# Fitting a minibinder to a Thermus nucleotidyl transferase domain

An exposed helix offers a binder little to enclose. The chemical problem is to cover its nonpolar side chains while satisfying the polar groups around them. The target here is a polymerase nucleotidyl transferase domain-containing protein from Thermus, possibly a single domain of it, and the binder has 63 residues. All structures and binding effects described here come from computation, not from measurement.

Target sequence: MTREEALAKLTSPEVRSLMERHQVRRLHLVGSHARGEAGEGSDLDLLVEFFPMSPEQHAAAYLGLLLDLEAILGCPVDLLEAGAVVNPFLQESLLRDRQEVYAA

Starting binder: QSLKDKIKEFLKRGFKSENERFIYEQIIEYFKSEGHDVEELRSLLKNKKYEELIRKMLEILDQ

The predicted pose of the binder on its target:
């Protein structure tokens, strides 16, 4: 799908409801879709930030969000968590390319 | 859908990228909190034996 198609799907009421359900603080589109460079069959790369929660709540939110997004979008999702990115070159690339699609 | 069901569904996707290592670590800690012996799982993750790790995790969930 194109960058514009991805943004349209990610800002839909259904996805907004998922963000609220899974306690998402912010969601960004990143990677090749954010750069407008995605080919057919590219995974949809997302960068998520959750509100503070316990480890068990965090696992449930991450897995629930991943599975629900893939079901609604009908495509594979690569769901990165901002606090888990430790590679400074990857971190810089994500910050440069990111496009906000949700903020609580 | 229970957390165990979500974990099972996630594991059946297979290992997709090194970015997923942290969620495998959290699943291990969840199994530890439920009373399972997780030493083998930690070793498999450390040694990047993802296919065997997934099989062992699925075995735990089917108990």
């Amino acid at each position: 799908m194109t960058r514009e198609e991805a943004l349209a799907k990610l800002t839909s009421p259904e996805v907004r409801s998922l963000m609220e359900r899974h306690q998402v603080r912010r969601l960004h589109l990143v990677g090749s879709h954010a750069r407008g460079e995605a080919g057919e069959g590219s995974d949809l790369d997302l960068l998520v930030e959750f509100f503070p929660m316990s480890p068990e709540q965090h696992a449930a939110a991450y897995l629930g969000l991943l599975l629900d997004l893939e079901a609604i979008l009908g495509c594979p999702v690569d769901l990165l968590e901002a606090g888990a990115v430790v590679n400074p070159f990857l971190q810089e690339s994500l910050l440069r390319d990111r496009q906000e699609v949700y903020a609580a | 859908q229970s957390l165990k069901d979500k974990i099972k569904e996630f594991l059946k996707r297979g290992f997709k990228s090194e970015n997923e290592r942290f969620i495998y670590e959290q699943i291990i800690e969840y199994f530890k909190s439920e009373g399972h012996d997780v030493e083998e799982l930690r070793s498999l993750l450390k040694n990047k034996k993802y296919e065997e790790l997934i099989r062992k995790m699925l075995e735990i969930l089917d108990q």

In the starting model, the binder's first two helices lie against the target helix that carries His58, Tyr62, Leu63, Leu67 and Glu70. Every edit is made to the binder, and each design is compared with the incumbent, the best design so far.

## 1. E9D and Q26L

Binder Glu9 rests against target Leu67, and Gln26 hydrogen bonds to target His58. As long as E9D and Q26L are included, the binder is predicted to underperform the incumbent, which stays. No reliable pose emerges. Leucine cannot form the hydrogen bond and aspartate has less reach, so either could be responsible.

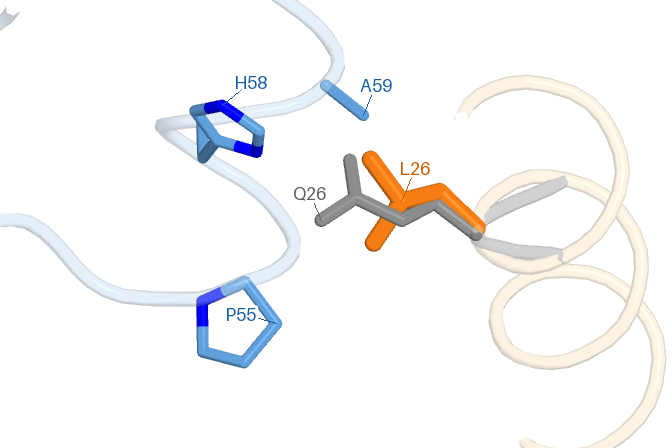
Q26L near target Pro55, His58 and Ala59, with the variant laid onto the earlier pose, the old side chain gray, the new one orange and target residues blue. The close-ups each come from a single predicted structure, whose polar contacts are dashed; the discussion ignores those that don't recur across predictions.

## 2. Q26E

Binder Gln26 both touches and hydrogen bonds to target His58. The predicted effect of Q26E on binding is strongly favorable, and this design becomes the incumbent. Glu26 keeps both interactions, while binder Arg13 gains contact with target Leu66 and a hydrogen bond to the Val77 backbone. A carboxylate of the same reach probably makes a stronger acceptor, especially if the histidine is partly protonated.

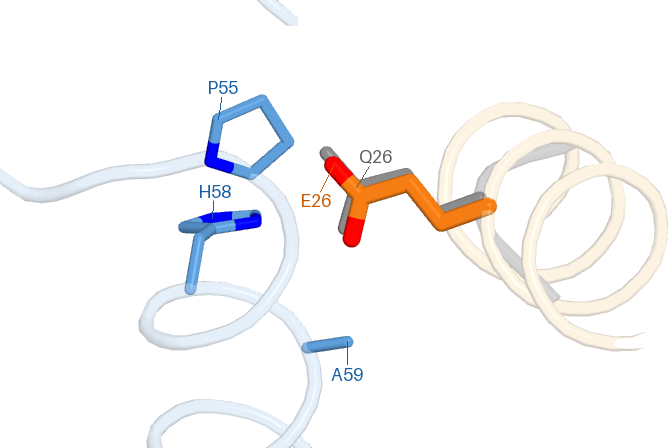
Q26E with target Pro55, His58 and Ala59.

## 3. K6F

Binder Lys6 lies across target Leu63, Gly64 and Leu67. The computed call on K6F: far worse, so lysine stays. Phe6 meets target Ala60, Leu63 and Gly64 but leaves Leu67. Binder Arg13 loses target Leu66 and Val77, and Phe22 loses target His58. A rigid ring may sit too awkwardly here for neighboring contacts to survive.

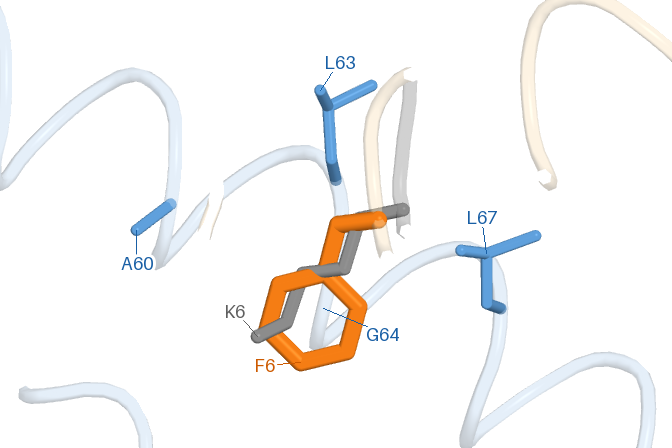
K6F with target Ala60, Leu63, Gly64 and Leu67.

## 4. I23Y

Binder Ile23 nestles against target Ala59, Tyr62 and Leu63. With I23Y included, the binder is expected to fall far behind the incumbent, and the edit is dropped. The model finds no trustworthy pose. Tyrosine is plausibly too large for the space that isoleucine fills.

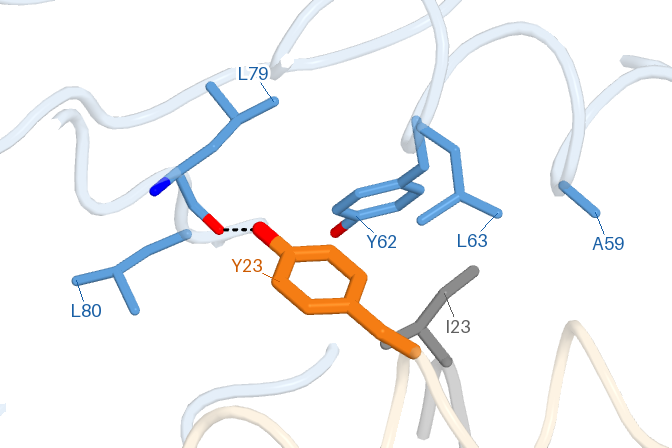
I23Y with target Ala59, Tyr62, Leu63, Leu79 and Leu80.

## 5. L3F and E26D

Binder Leu3 contacts target Ala60, and Glu26 hydrogen bonds to target His58. For binding to the target, L3F with E26D is modelled as strongly unfavorable, and neither is kept. The pose is uncertain. Aspartate may fall short of the histidine, or phenylalanine may crowd the helix; the pair cannot separate these explanations.

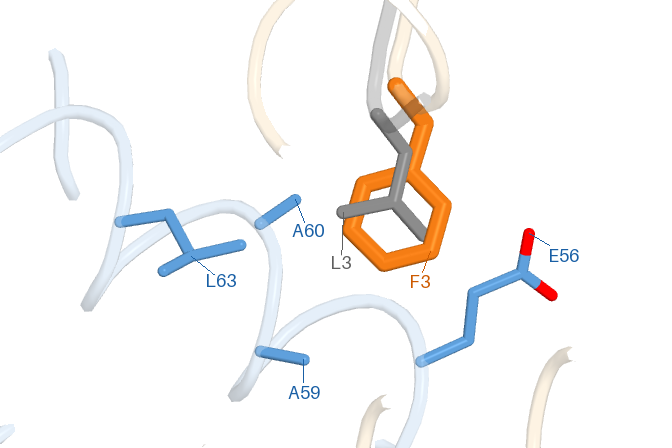
L3F with target Glu56, Ala59, Ala60 and Leu63.

## 6. E9I and S17K

Binder Glu9 leans on target Leu67, while Ser17, in the loop, has no lasting target contact. The predicted call on E9I with S17K: worse, leaving the incumbent in place. Ile9 still meets Leu67, and Lys17 forms salt bridges to target Asp43 and Asp78. Binder Leu3 reaches target Glu56 and Asn19 bonds to Asp78, but Arg13 loses its bond to the target Val77 backbone. Exposed salt bridges may barely repay the cost of shedding water, though neither edit is isolated.

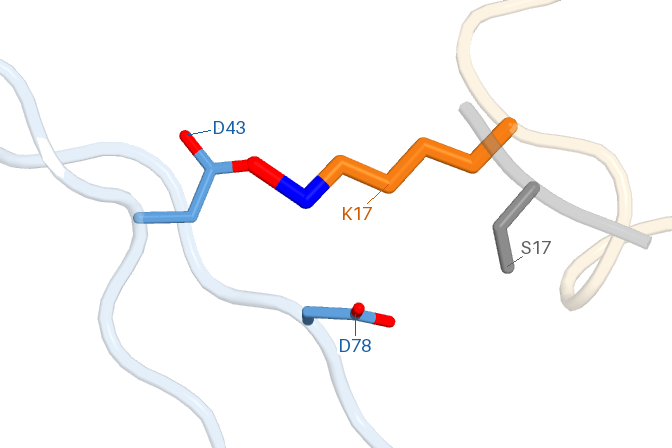
S17K with target Asp43 and Asp78.

## 7. R13V

Binder Arg13 touches target Leu66, forms a salt bridge with Glu70 and hydrogen bonds to the Val77 backbone. As long as R13V is included, the binder is predicted to trail the incumbent, so arginine stays. Val13 makes no persistent contact, and binder Lys16 takes over the backbone bond. That substitute apparently cannot make up for arginine's combination of reach and charge.

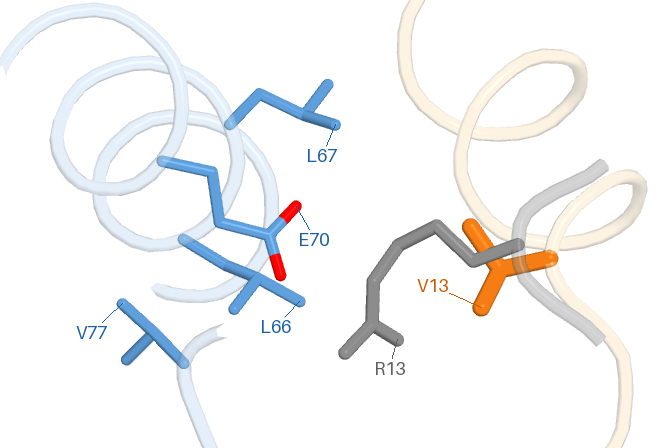
R13V with target Leu66, Leu67, Glu70 and Val77.

## 8. F10I

Binder Phe10 covers target Leu63 and Leu66. The computed effect of F10I is strongly unfavorable, and it is discarded. The pose shifts, with Ile10 meeting Leu63 and Leu67. Binder Lys6 loses target Leu63, and Arg13 loses target Leu66 and Val77. The ring likely sets the helix's position in a way that a shorter, branched side chain cannot.

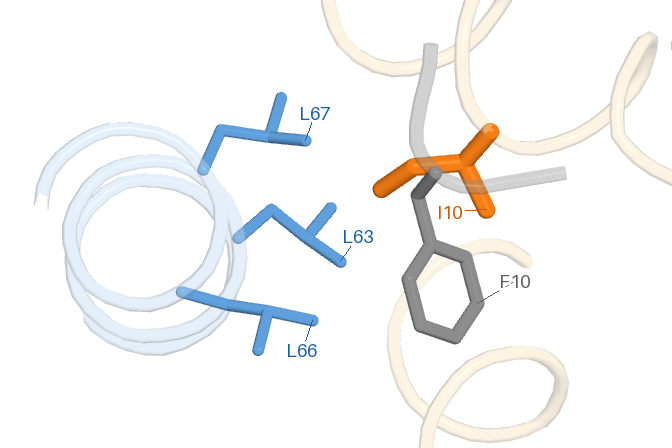
F10I with target Leu63, Leu66 and Leu67.

## 9. K6M and F22I

Binder Lys6 spans target Leu63, Gly64 and Leu67, and Phe22 contacts target His58, Tyr62 and Ala84. The predicted call on K6M with F22I: better, and both enter the incumbent. Met6 lies against the two leucines, Ile22 only grazes Ala84, and binder Ile23 loses target Ala59. Methionine may help by offering flexibility without bringing a charge to a greasy patch, but the gain belongs to the pair.

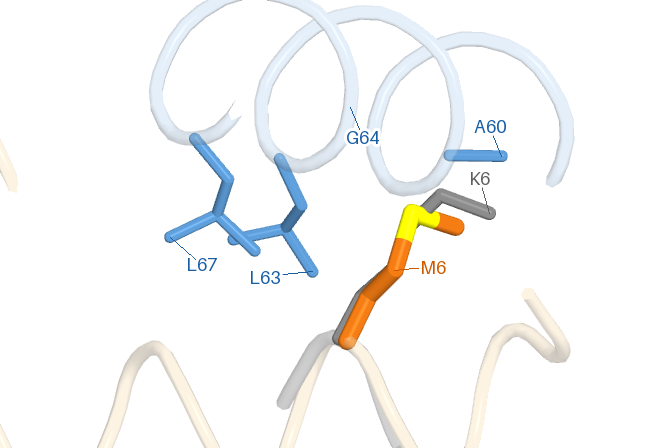
K6M with target Ala60, Leu63, Gly64 and Leu67.

## 10. E26Y and K48G

Binder Glu26 now contacts target Pro55, His58 and Ala59, hydrogen bonding to the histidine and the Ala59 backbone; Lys48 has no regular target partner. With E26Y and K48G included, the binder is expected to underperform the incumbent, which stands. Tyr26 keeps these contacts except the backbone bond, and Gly48 stays off the interface. Binder Leu3 and Ile23 gain target Ala59, and Ile22 settles against target Ala84. Losing the carboxylate may outweigh this packing, or glycine may loosen the binder's fold.

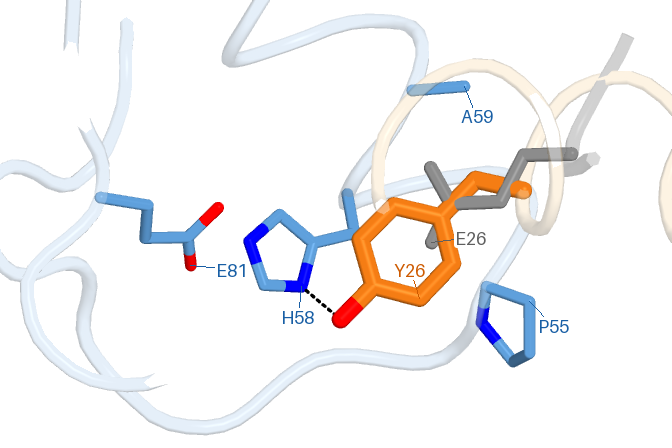
E26Y with target Pro55, His58, Ala59 and Glu81.

## 11. I23D

Binder Ile23 sits against target Tyr62 and Leu63. For binding to the target, I23D is predicted to be strongly unfavorable, and isoleucine stays. The binder adopts a different pose, with Asp23 hydrogen bonding to target Asn87. Burying a charge in the original spot is probably too costly. Together with I23Y, this suggests that both size and polarity matter here.

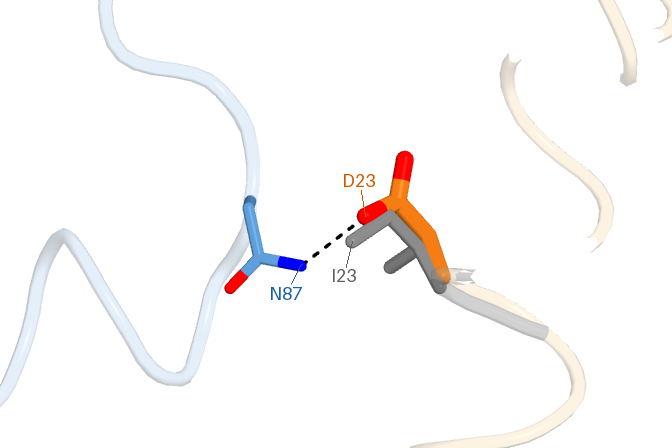
I23D with target Asn87, the old binder laid onto the new pose.

## 12. I7F and E26A

Binder Ile7 brushes target Leu63, and Glu26 hydrogen bonds to target His58 and the Ala59 backbone. The computed call on I7F with E26A: far worse, and both are dropped. Phe7 presses against Leu63, while Ala26 only skims Ala59. Binder Ser17 and Asn19 bond to target Asp78 and Ile22 meets target Tyr62, but Met6 loses target Leu67 and Arg13 loses target Leu66. The missing glutamate bonds are a likely cost, and bulk at position 7 may add to it.

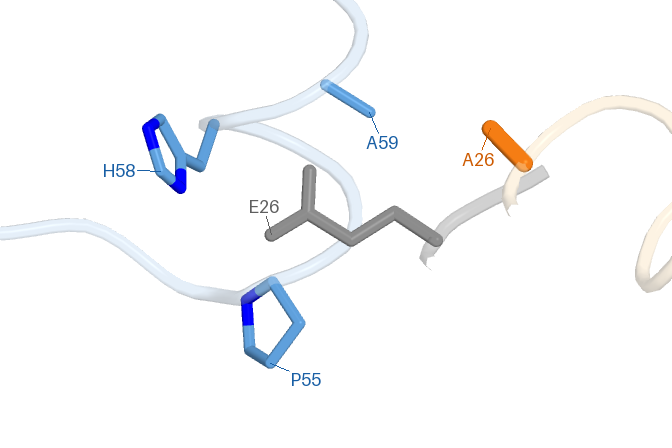
E26A with target Pro55, His58 and Ala59.

## 13. D5E

Binder Asp5 makes no sustained contact with the target. As long as D5E is included, the binder is predicted to track the incumbent closely, and the edit is not adopted. Glu5 also stays clear of the target, as might be expected when one acid replaces another away from the interface.

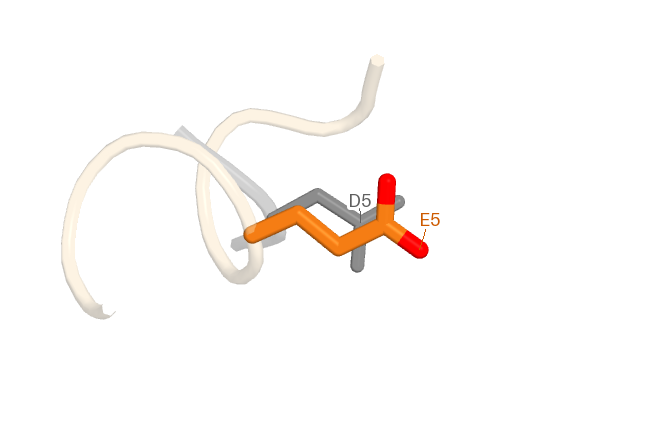
D5E, with no target residue close enough to be drawn.

## 14. E20Q

Binder Glu20, in the loop, lightly touches target Tyr62. The modelled effect of E20Q on binding is favorable, making this design the incumbent. Gln20 hydrogen bonds to Tyr62. A neutral amide of the same length can donate or accept a hydrogen bond, and it probably approaches the tyrosine with a smaller desolvation cost.

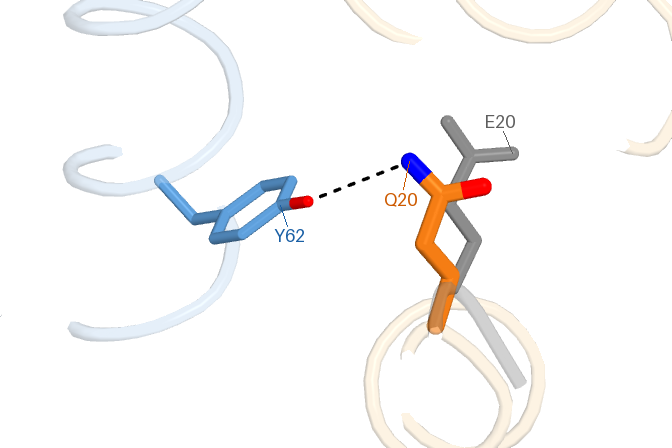
E20Q with target Tyr62.

## 15. Q1F

Binder Gln1 makes glancing contact with target Leu67. The predicted call on Q1F: no real difference, so glutamine stays. Phe1 does rest against Leu67, but a contact from a potentially mobile chain end may be worth little.

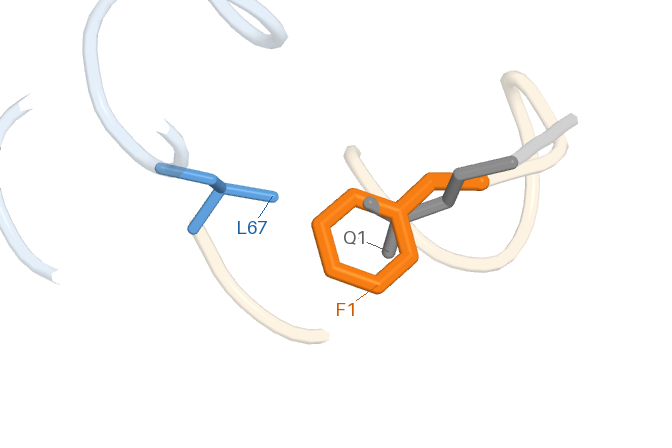
Q1F with target Leu67.

## 16. I22P

Binder Ile22 just grazes target His58 and Glu81 in the incumbent. With I22P included, the binder is expected to underperform, and isoleucine stays. Pro22 meets target Ala84 and binder Ile23 regains target Ala59. However, Gln20 loses its bond to target Tyr62, and Glu26 loses packing against target Pro55 and Ala59. Proline may distort the start of the second helix, displacing residues on either side.

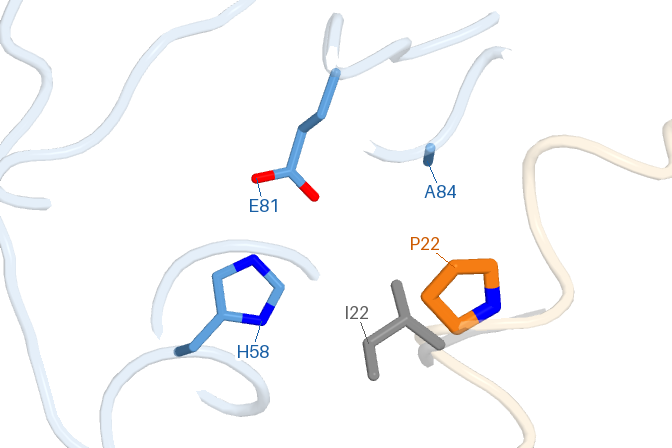
I22P with target His58, Glu81 and Ala84.

## 17. I7W

Binder Ile7 has only marginal contact with target Leu63. For binding to the target, I7W is computed to be strongly unfavorable, and it is discarded. The pose shifts as Trp7 reaches target Ala59. Binder Leu3 trades target Ala60 for Glu56, Phe15 meets target Leu66 and Asn19 bonds to target Asp78, while Met6 and Glu9 both lose target Leu67. The indole probably wedges the first helix out of place, consistent with the earlier design containing I7F.

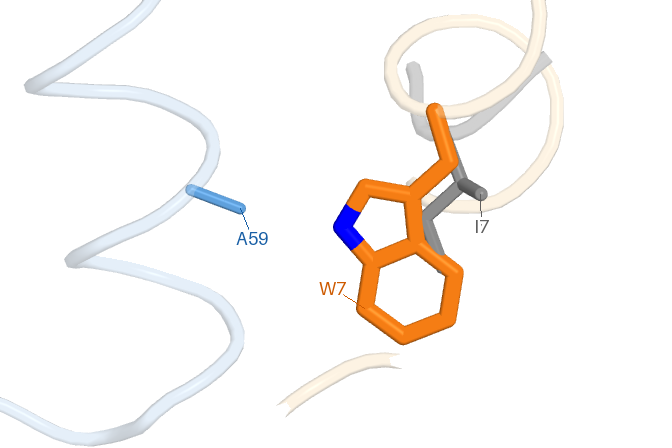
I7W with target Ala59, the old binder laid onto the new pose.

## 18. M6L

Binder Met6 stretches over target Ala60, Leu63 and Leu67. The predicted call on M6L: about the same, and methionine is retained. Leu6 contacts target Leu63 and Gly64. Either aliphatic side chain seems able to cover this patch, whereas phenylalanine fared poorly in an earlier background.

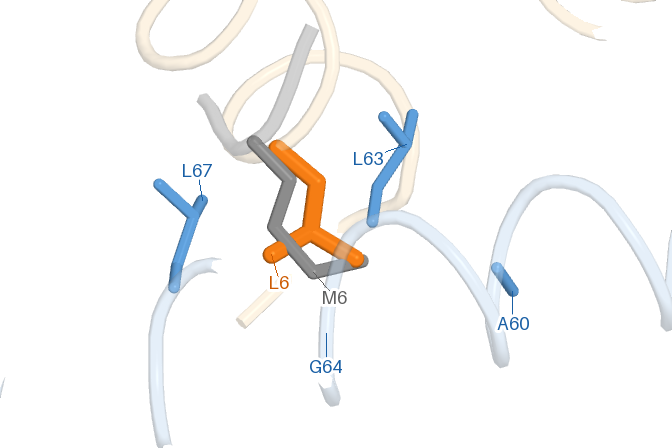
M6L with target Ala60, Leu63, Gly64 and Leu67.

## 19. Q20R

Binder Gln20 hydrogen bonds to target Tyr62. As long as Q20R is included, the binder is predicted to lag the incumbent, so glutamine stays. Arg20 loses that bond and only brushes target Tyr62, Leu66, Val77 and Asp78. Binder Lys16 gains a salt bridge to target Asp43 and Ile22 meets target Ala84, but Arg13 loses target Leu66 and Ile23 loses target Leu63. Arginine may be too long to engage the tyrosine without disturbing its neighbors.

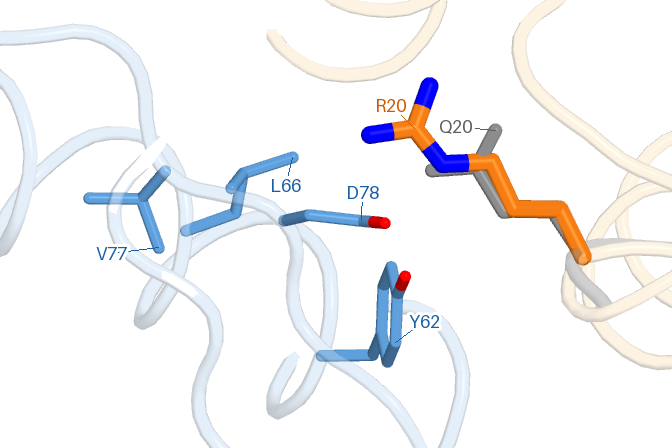
Q20R with target Tyr62, Leu66, Val77 and Asp78.

## What this target wants from a binder

The best design is design 14, carrying K6M, E20Q, F22I and Q26E. It is predicted to bind far better than the start, with a confidently modelled interface.

Final binder: QSLKDMIKEFLKRGFKSENQRIIYEEIIEYFKSEGHDVEELRSLLKNKKYEELIRKMLEILDQ

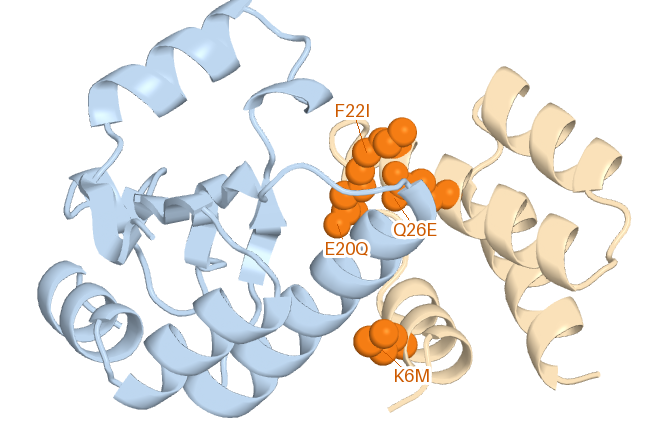
The final complex, with the target pale blue, the binder pale orange and side chains that differ from the start as orange spheres.

The predictions favor a closely fitted nonpolar center over target Tyr62, Leu63, Leu66 and Leu67. On the binder, that means an aromatic ring at position 10, a compact hydrophobe at 23 and methionine or leucine at 6. Binder Leu3, Glu9 and Asn19 add contacts with target Ala60, Leu67 and Leu80, respectively, though none is tested alone.

Around this center, they favor polar side chains of suitable reach: binder Glu26 for target His58 and the Ala59 backbone, Gln20 for target Tyr62, and Arg13 for target Glu70. Glutamate at 26 has the clearest support among the adopted edits, bringing a large predicted gain by itself.

They disfavor aromatic bulk at binder positions 6, 7 and 23, an acid at 23, proline at 22, either charge tried at 20, and shorter replacements at 10 or 13. The edits at 1 and 5 make little difference. New peripheral contacts, even salt bridges, bring no predicted benefit in designs that also disturb these established interactions.